# A minibinder for the C-terminal domain of DnaA

The starting design is a 64-residue minibinder that lays its first two helices against a largely hydrophobic surface, leaving its third helix clear. Its target is a chromosomal replication initiator DnaA C-terminal domain-containing protein from Flavobacteriaceae.

Target sequence: MKKLIITTISELLGFDGNEIFLKSRKQKYVFARQMSFYYLRNELFWTQIKIGELFDVDHATVIFGIKSFKTRLEIYNEDKIIYLKFKAVLKHGKIDEKELLSAFIIKNKRYLSENLKNYLTAAL

Starting binder: SEEEKQVSFIRGLFIFIAAPNIPKDTKRILIAIAKEGISKFGLSERNRRELRERLRELEEEERQ

The two are predicted to dock like this:
């Protein structure tokens, strides 16, 4: 699991994925670490204690990180898209960008005219 | 805030404009939507300038 997370972080975010295990407070590493917590908890049903053991942090740090990351996903489309790519690579080994675009259009339909929604949906 | 949501929407469009597996015709539509949003949304001048600059970069990359 650890190696797969490292490889996926390196591919998607363009930095050395090993950095997320080194306790750095740099925002890009905090984001990637919390994204990993959220995935392990919500997709693989790991306990917060087990996640903490993998990252050498206490379970309170994991609980806070999961809550913070969930809030980011609710607010920021950019972060949601990154997470969906991360999840797709970990579960399926590939990304379906047309499926991601379709979900993004549906979530943000209030910013699109009806004609553009229909056109974009048909083109996918 | 509403401005944050509008900026988030435009930044989401940028991700798909940069994506390798999205057809060029679809990217052109996404670019048009981004230009309209940057123009019509009540964004601060700082956000508007930054988003326009990023979109210009993406348009140049798409041509290559």

From the binder's helix 1, F9, L13 and F16 gather around target F104, with polar contacts on the flanks. From helix 2, I29, L30 and I33 meet the target's leucines and Y119. All structures and outcomes here are computed by comparing predicted interfaces, and none is measured. Each candidate swaps binder residues in the current lead, the best design so far.

## The loop and the helical faces

Is predicted binding increased, decreased or unchanged by P23→D? Essentially unchanged. Neither proline nor aspartate holds a steady target contact from this loop position, so the new charge seems to have little to act on. Binder R11 settles against target E78, but the starting design remains the current lead.

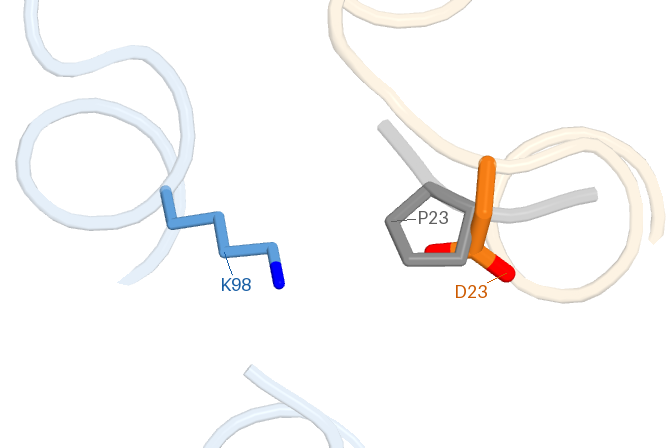
P23→D beside target K98, with the old side chain in gray, the new one in orange and target residues in blue. These views use one predicted model apiece and draw its polar contacts as dashes; the text counts only contacts that most of the models share.

After L13→V, how well should the binder bind? Probably about as well as before. Valine rests against target F104 just as leucine does, suggesting that a smaller hydrophobic group is enough here. Leucine stays.

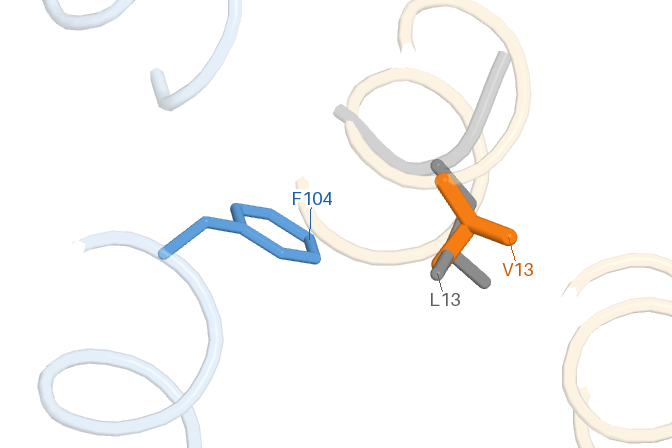
L13→V beside target F104.

Might a candidate with I31→R and R52→E be expected to bind more poorly? No; binding should be similar. These positions, in helices 2 and 3, have no lasting contact with the target before or after, which probably explains why the charge changes matter so little. Neither swap is kept.

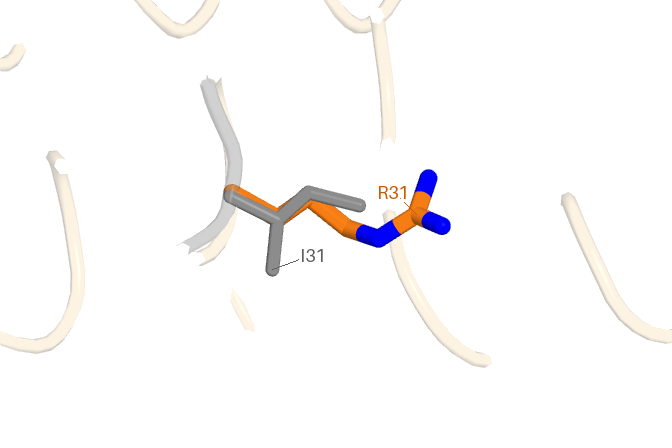
I31→R, with no target residue close enough to be drawn.

What do F16→I and F41→G together do to predicted binding? They decrease it sharply, and the binder can no longer be placed with confidence. In the current lead, F16 nestles among target I81, L100, L101 and F104, while F41 leans on target Y111. Isoleucine covers less surface than a ring, and glycine has no side chain. Either loss could be responsible, and both swaps are dropped.

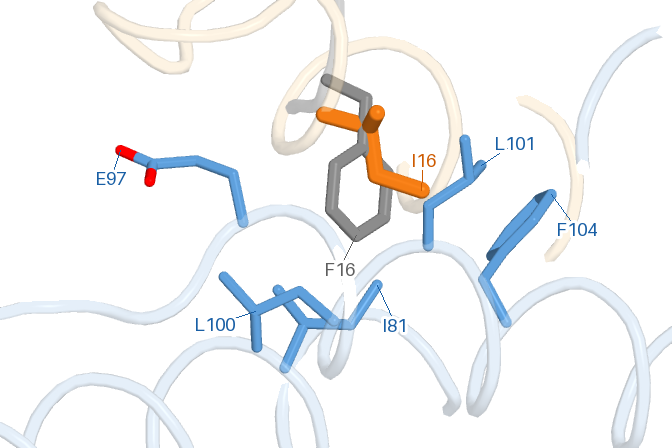
F16→I among target I81, E97, L100, L101 and F104.

## The polar flanks of helix 1

How well is the binder expected to bind after R11→D? About as well as before. Arginine only grazes target E78, whereas aspartate lies against it, bringing two negative charges together. The contacts do not explain why this costs so little, though water may screen the repulsion. Arginine stays.

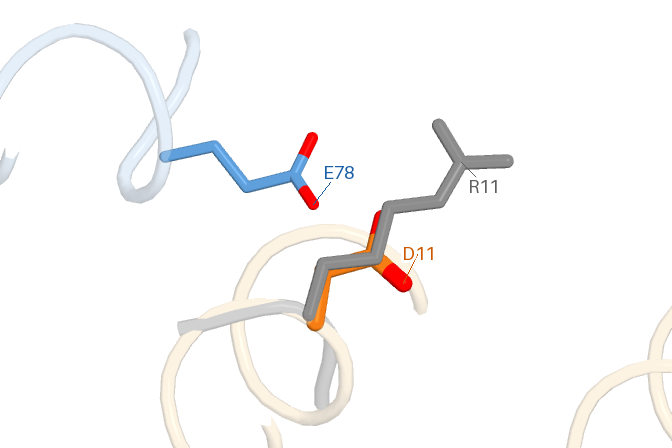
R11→D beside target E78.

Might E2→Q be expected to weaken binding? No; it should be much the same. Glutamate forms a salt bridge with target R110 and a hydrogen bond with target Y111. Glutamine keeps neither, while binder R11 moves against target E78. Polar bonds at a helix tip may add little because water competes for them. The current lead stands.

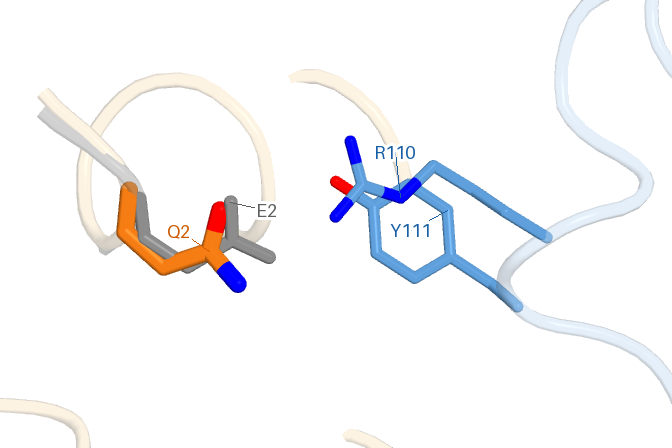
E2→Q beside target R110 and Y111.

Does predicted binding rise, fall or hold with S8→Y and I33→V? It falls steeply. Serine hydrogen-bonds to the side chain and backbone of target N77, but the much larger tyrosine merely brushes E74, I75 and N77. Binder I15 also loses touch with target E78. V33 retains isoleucine's contacts with target L112 and L116, so suspicion falls on tyrosine, although the pairing prevents a firm verdict. Both swaps are discarded.

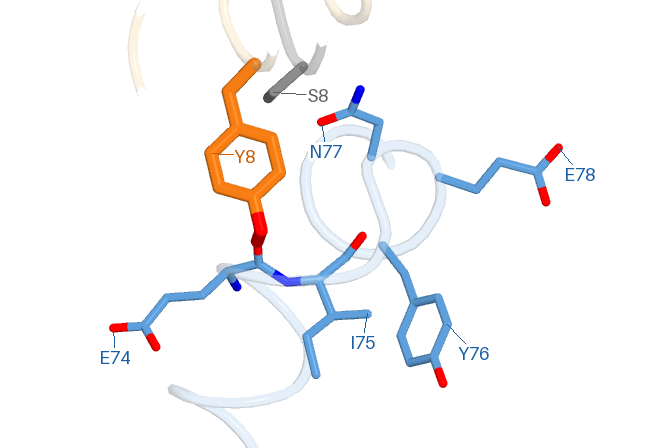
S8→Y beside target E74, I75, Y76, N77 and E78.

## The hydrophobic face and its borders

After I15→V and N21→G, how well should the binder bind? Probably better than before, and this candidate becomes the current lead. Valine keeps isoleucine's contacts with target E78 and I81. Asparagine skims target E97, and glycine skims both E97 and K98. Elsewhere, binder S8 gains a hydrogen bond to the backbone of target I75, and binder R11 rests on E78. A smaller side chain or a more flexible loop may let helix 1 settle better, but neither swap can be credited alone.

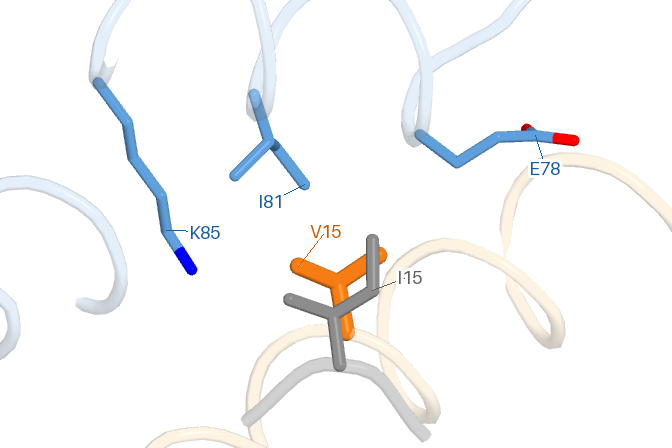
I15→V beside target E78, I81 and K85.

Might the L13→F candidate be expected to bind more poorly? Yes, poorer binding is predicted. Phenylalanine still meets target F104, but binder I22 loses a contact it has with target L101 in the current lead. Since leucine and valine perform alike here, the ring may simply be too bulky. It is not kept.

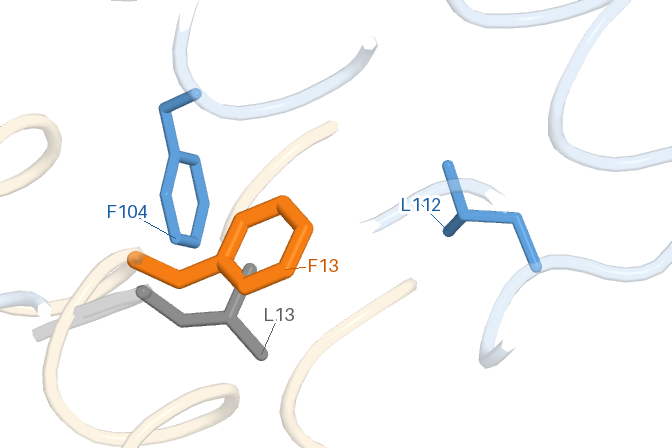
L13→F beside target F104 and L112.

Is predicted binding increased, decreased or unchanged by F41→L? Roughly unchanged. Phenylalanine packs against target Y111, while leucine hardly reaches it, and binder P23 slips away from target K98. A ring thus appears dispensable here, which hints that F16 mattered more in the earlier pair, though glycine is a harsher change than leucine. F41 stays.

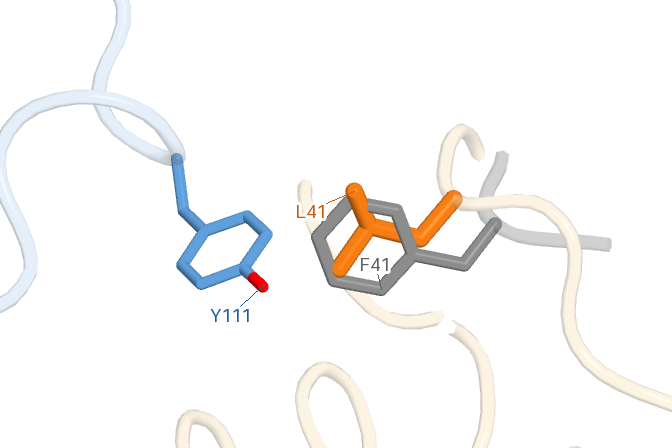
F41→L beside target Y111.

With A19→S, how well is the binder likely to bind? Probably better than before. Alanine only rests against target E97, whereas serine hydrogen-bonds to both E97 and K85. A small hydroxyl plausibly suits these charged neighbours better than a bare methyl group. The gain comes despite lost contacts from binder S8 to the target's I75 backbone, I22 to L101, and P23 to K98. This candidate is now the current lead.

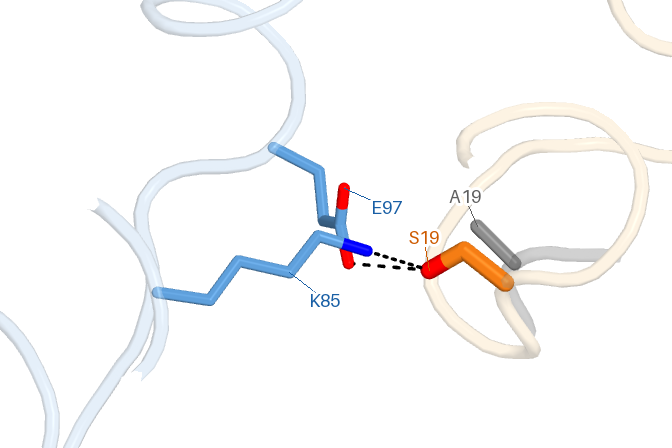
A19→S beside target K85 and E97.

## Helix 2 and helix 1 along the target surface

Might I29→L be expected to weaken binding? No; binding should be similar. Leucine meets target Y119 and L120 as isoleucine does, so the branching seems unimportant. Binder F9 regains its contact with target L112, and binder K5 approaches the like-charged target R110. The swap is not kept.

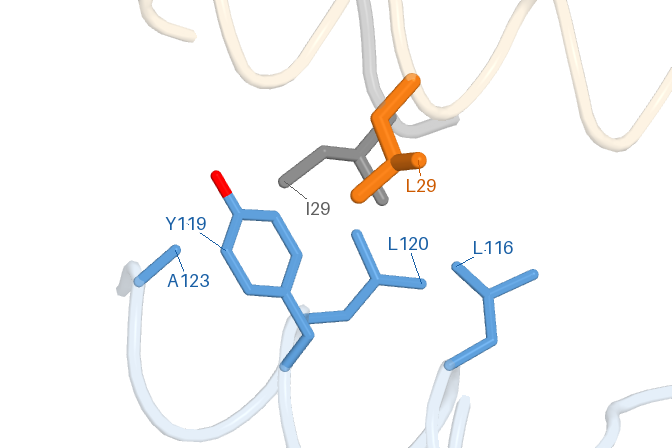
I29→L beside target L116, Y119, L120 and A123.

Does I29→V raise, lower or preserve predicted binding? It roughly preserves it. The shorter valine still reaches target Y119 and L120, and binder F9 again picks up target L112. This position appears to accept aliphatic side chains of differing shape and size. Isoleucine remains.

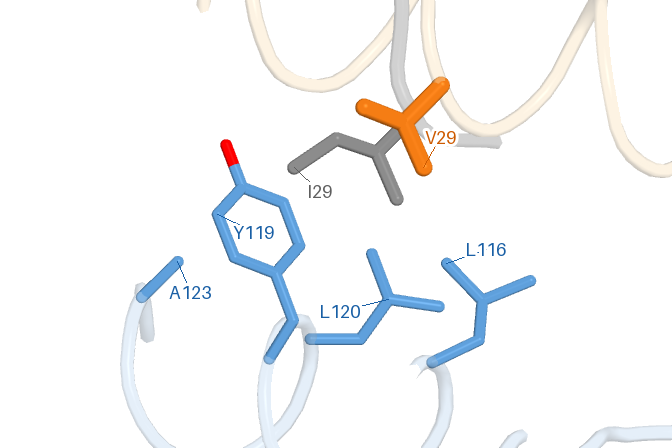
I29→V beside target L116, Y119, L120 and A123.

After R11→F, how well should the binder bind? Probably less well than before. Arginine now lies against target E78, but phenylalanine scarcely touches it, and binder S19 loses its hydrogen bond to target K85. The K5 and F9 shifts seen with I29→L recur. Aspartate was tolerated in an earlier lead, so the likely problem is a bulky hydrophobe on a polar edge, more than the loss of positive charge. Arginine stays.

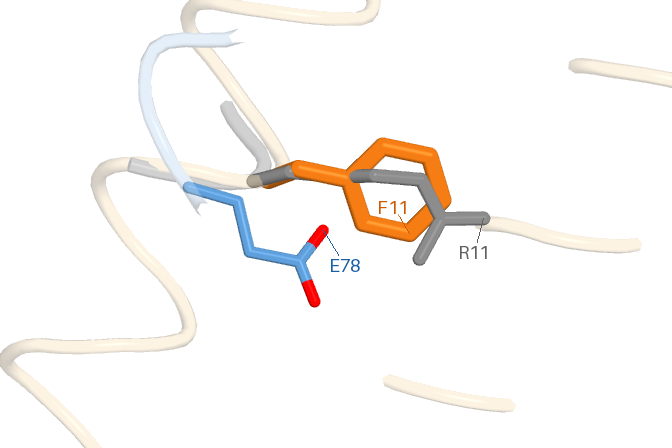
R11→F beside target E78.

Might the T26→I candidate be expected to bind more poorly? No; it should bind better, and it becomes the current lead. Threonine just grazes target L101, while isoleucine also brushes L120, A123 and L124. These touches are light, but replacing a hydroxyl with hydrocarbon plausibly suits such nonpolar surroundings. The same K5 and F9 shifts appear, but they also occur in candidates that bring no gain.

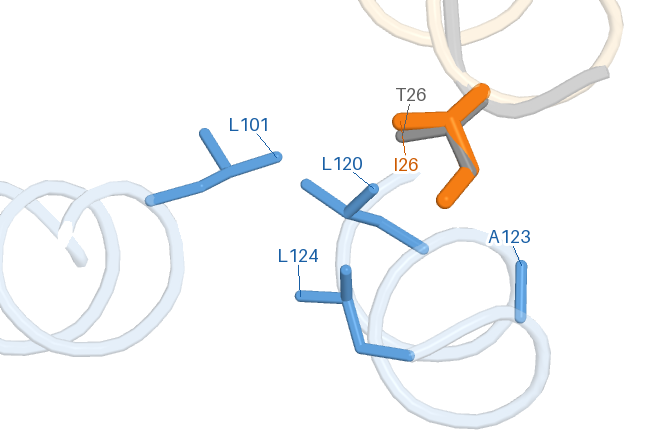
T26→I among target L101, L120, A123 and L124.

Is predicted binding increased, decreased or unchanged by F9→P? Greatly decreased, with no reliable placement of the binder. In the current lead, phenylalanine spans target F104, N108, Y111 and L112. Proline removes that ring and also lacks the backbone NH that a helix uses for hydrogen bonding, so lost packing and a distorted helix may both contribute. The swap is rejected.

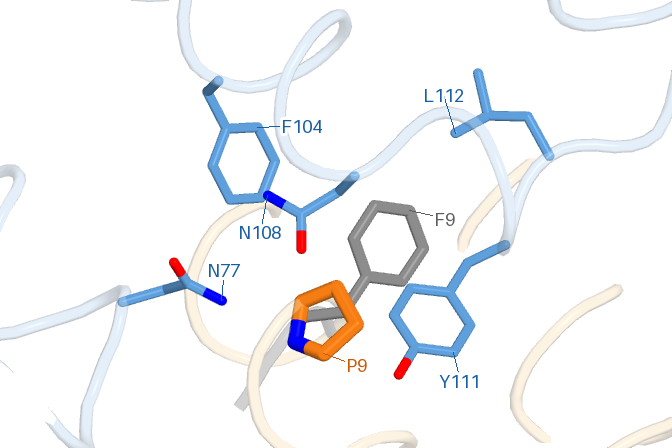
F9→P laid onto the earlier design's pose, beside target N77, F104, N108, Y111 and L112.

## The complete interface

The best design carries I15→V, A19→S, N21→G and T26→I, and is predicted to bind far better than the starting design. Its confidently modelled interface also has binder E36 hydrogen-bonding to target S113 and resting on L116.

Final binder: SEEEKQVSFIRGLFVFIASPGIPKDIKRILIAIAKEGISKFGLSERNRRELRERLRELEEEERQ

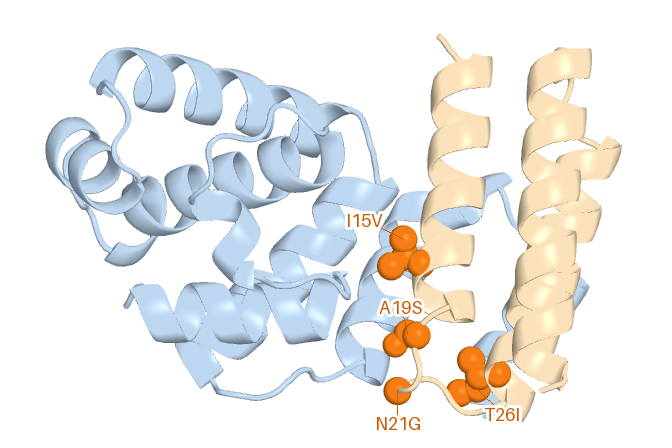
The final complex, with the target in pale blue, the binder in pale orange and side chains that differ from the start as orange spheres.

What does this target want from a binder? The predictions favor a hydrophobic centre, with binder F9 and F16 around target F104 and a modest aliphatic residue at binder position 13. They favor nonpolar side chains along helix 2, with isoleucine at 26, isoleucine, leucine or valine at 29, and L30 and I33 facing the target's leucines. At the borders, the favored design has small hydrogen-bonding serines at binder positions 8 and 19, reaching target N77 and the K85 and E97 pair, along with V15 and G21 together.

Binder positions 2, 23, 31 and 52 tolerate the charge changes tried, and 41 accepts leucine. The predictions argue against proline at 9 and phenylalanine at 11 or 13. Less certainly, because these swaps came in pairs, they also argue against tyrosine at 8 and against giving up the ring at 16.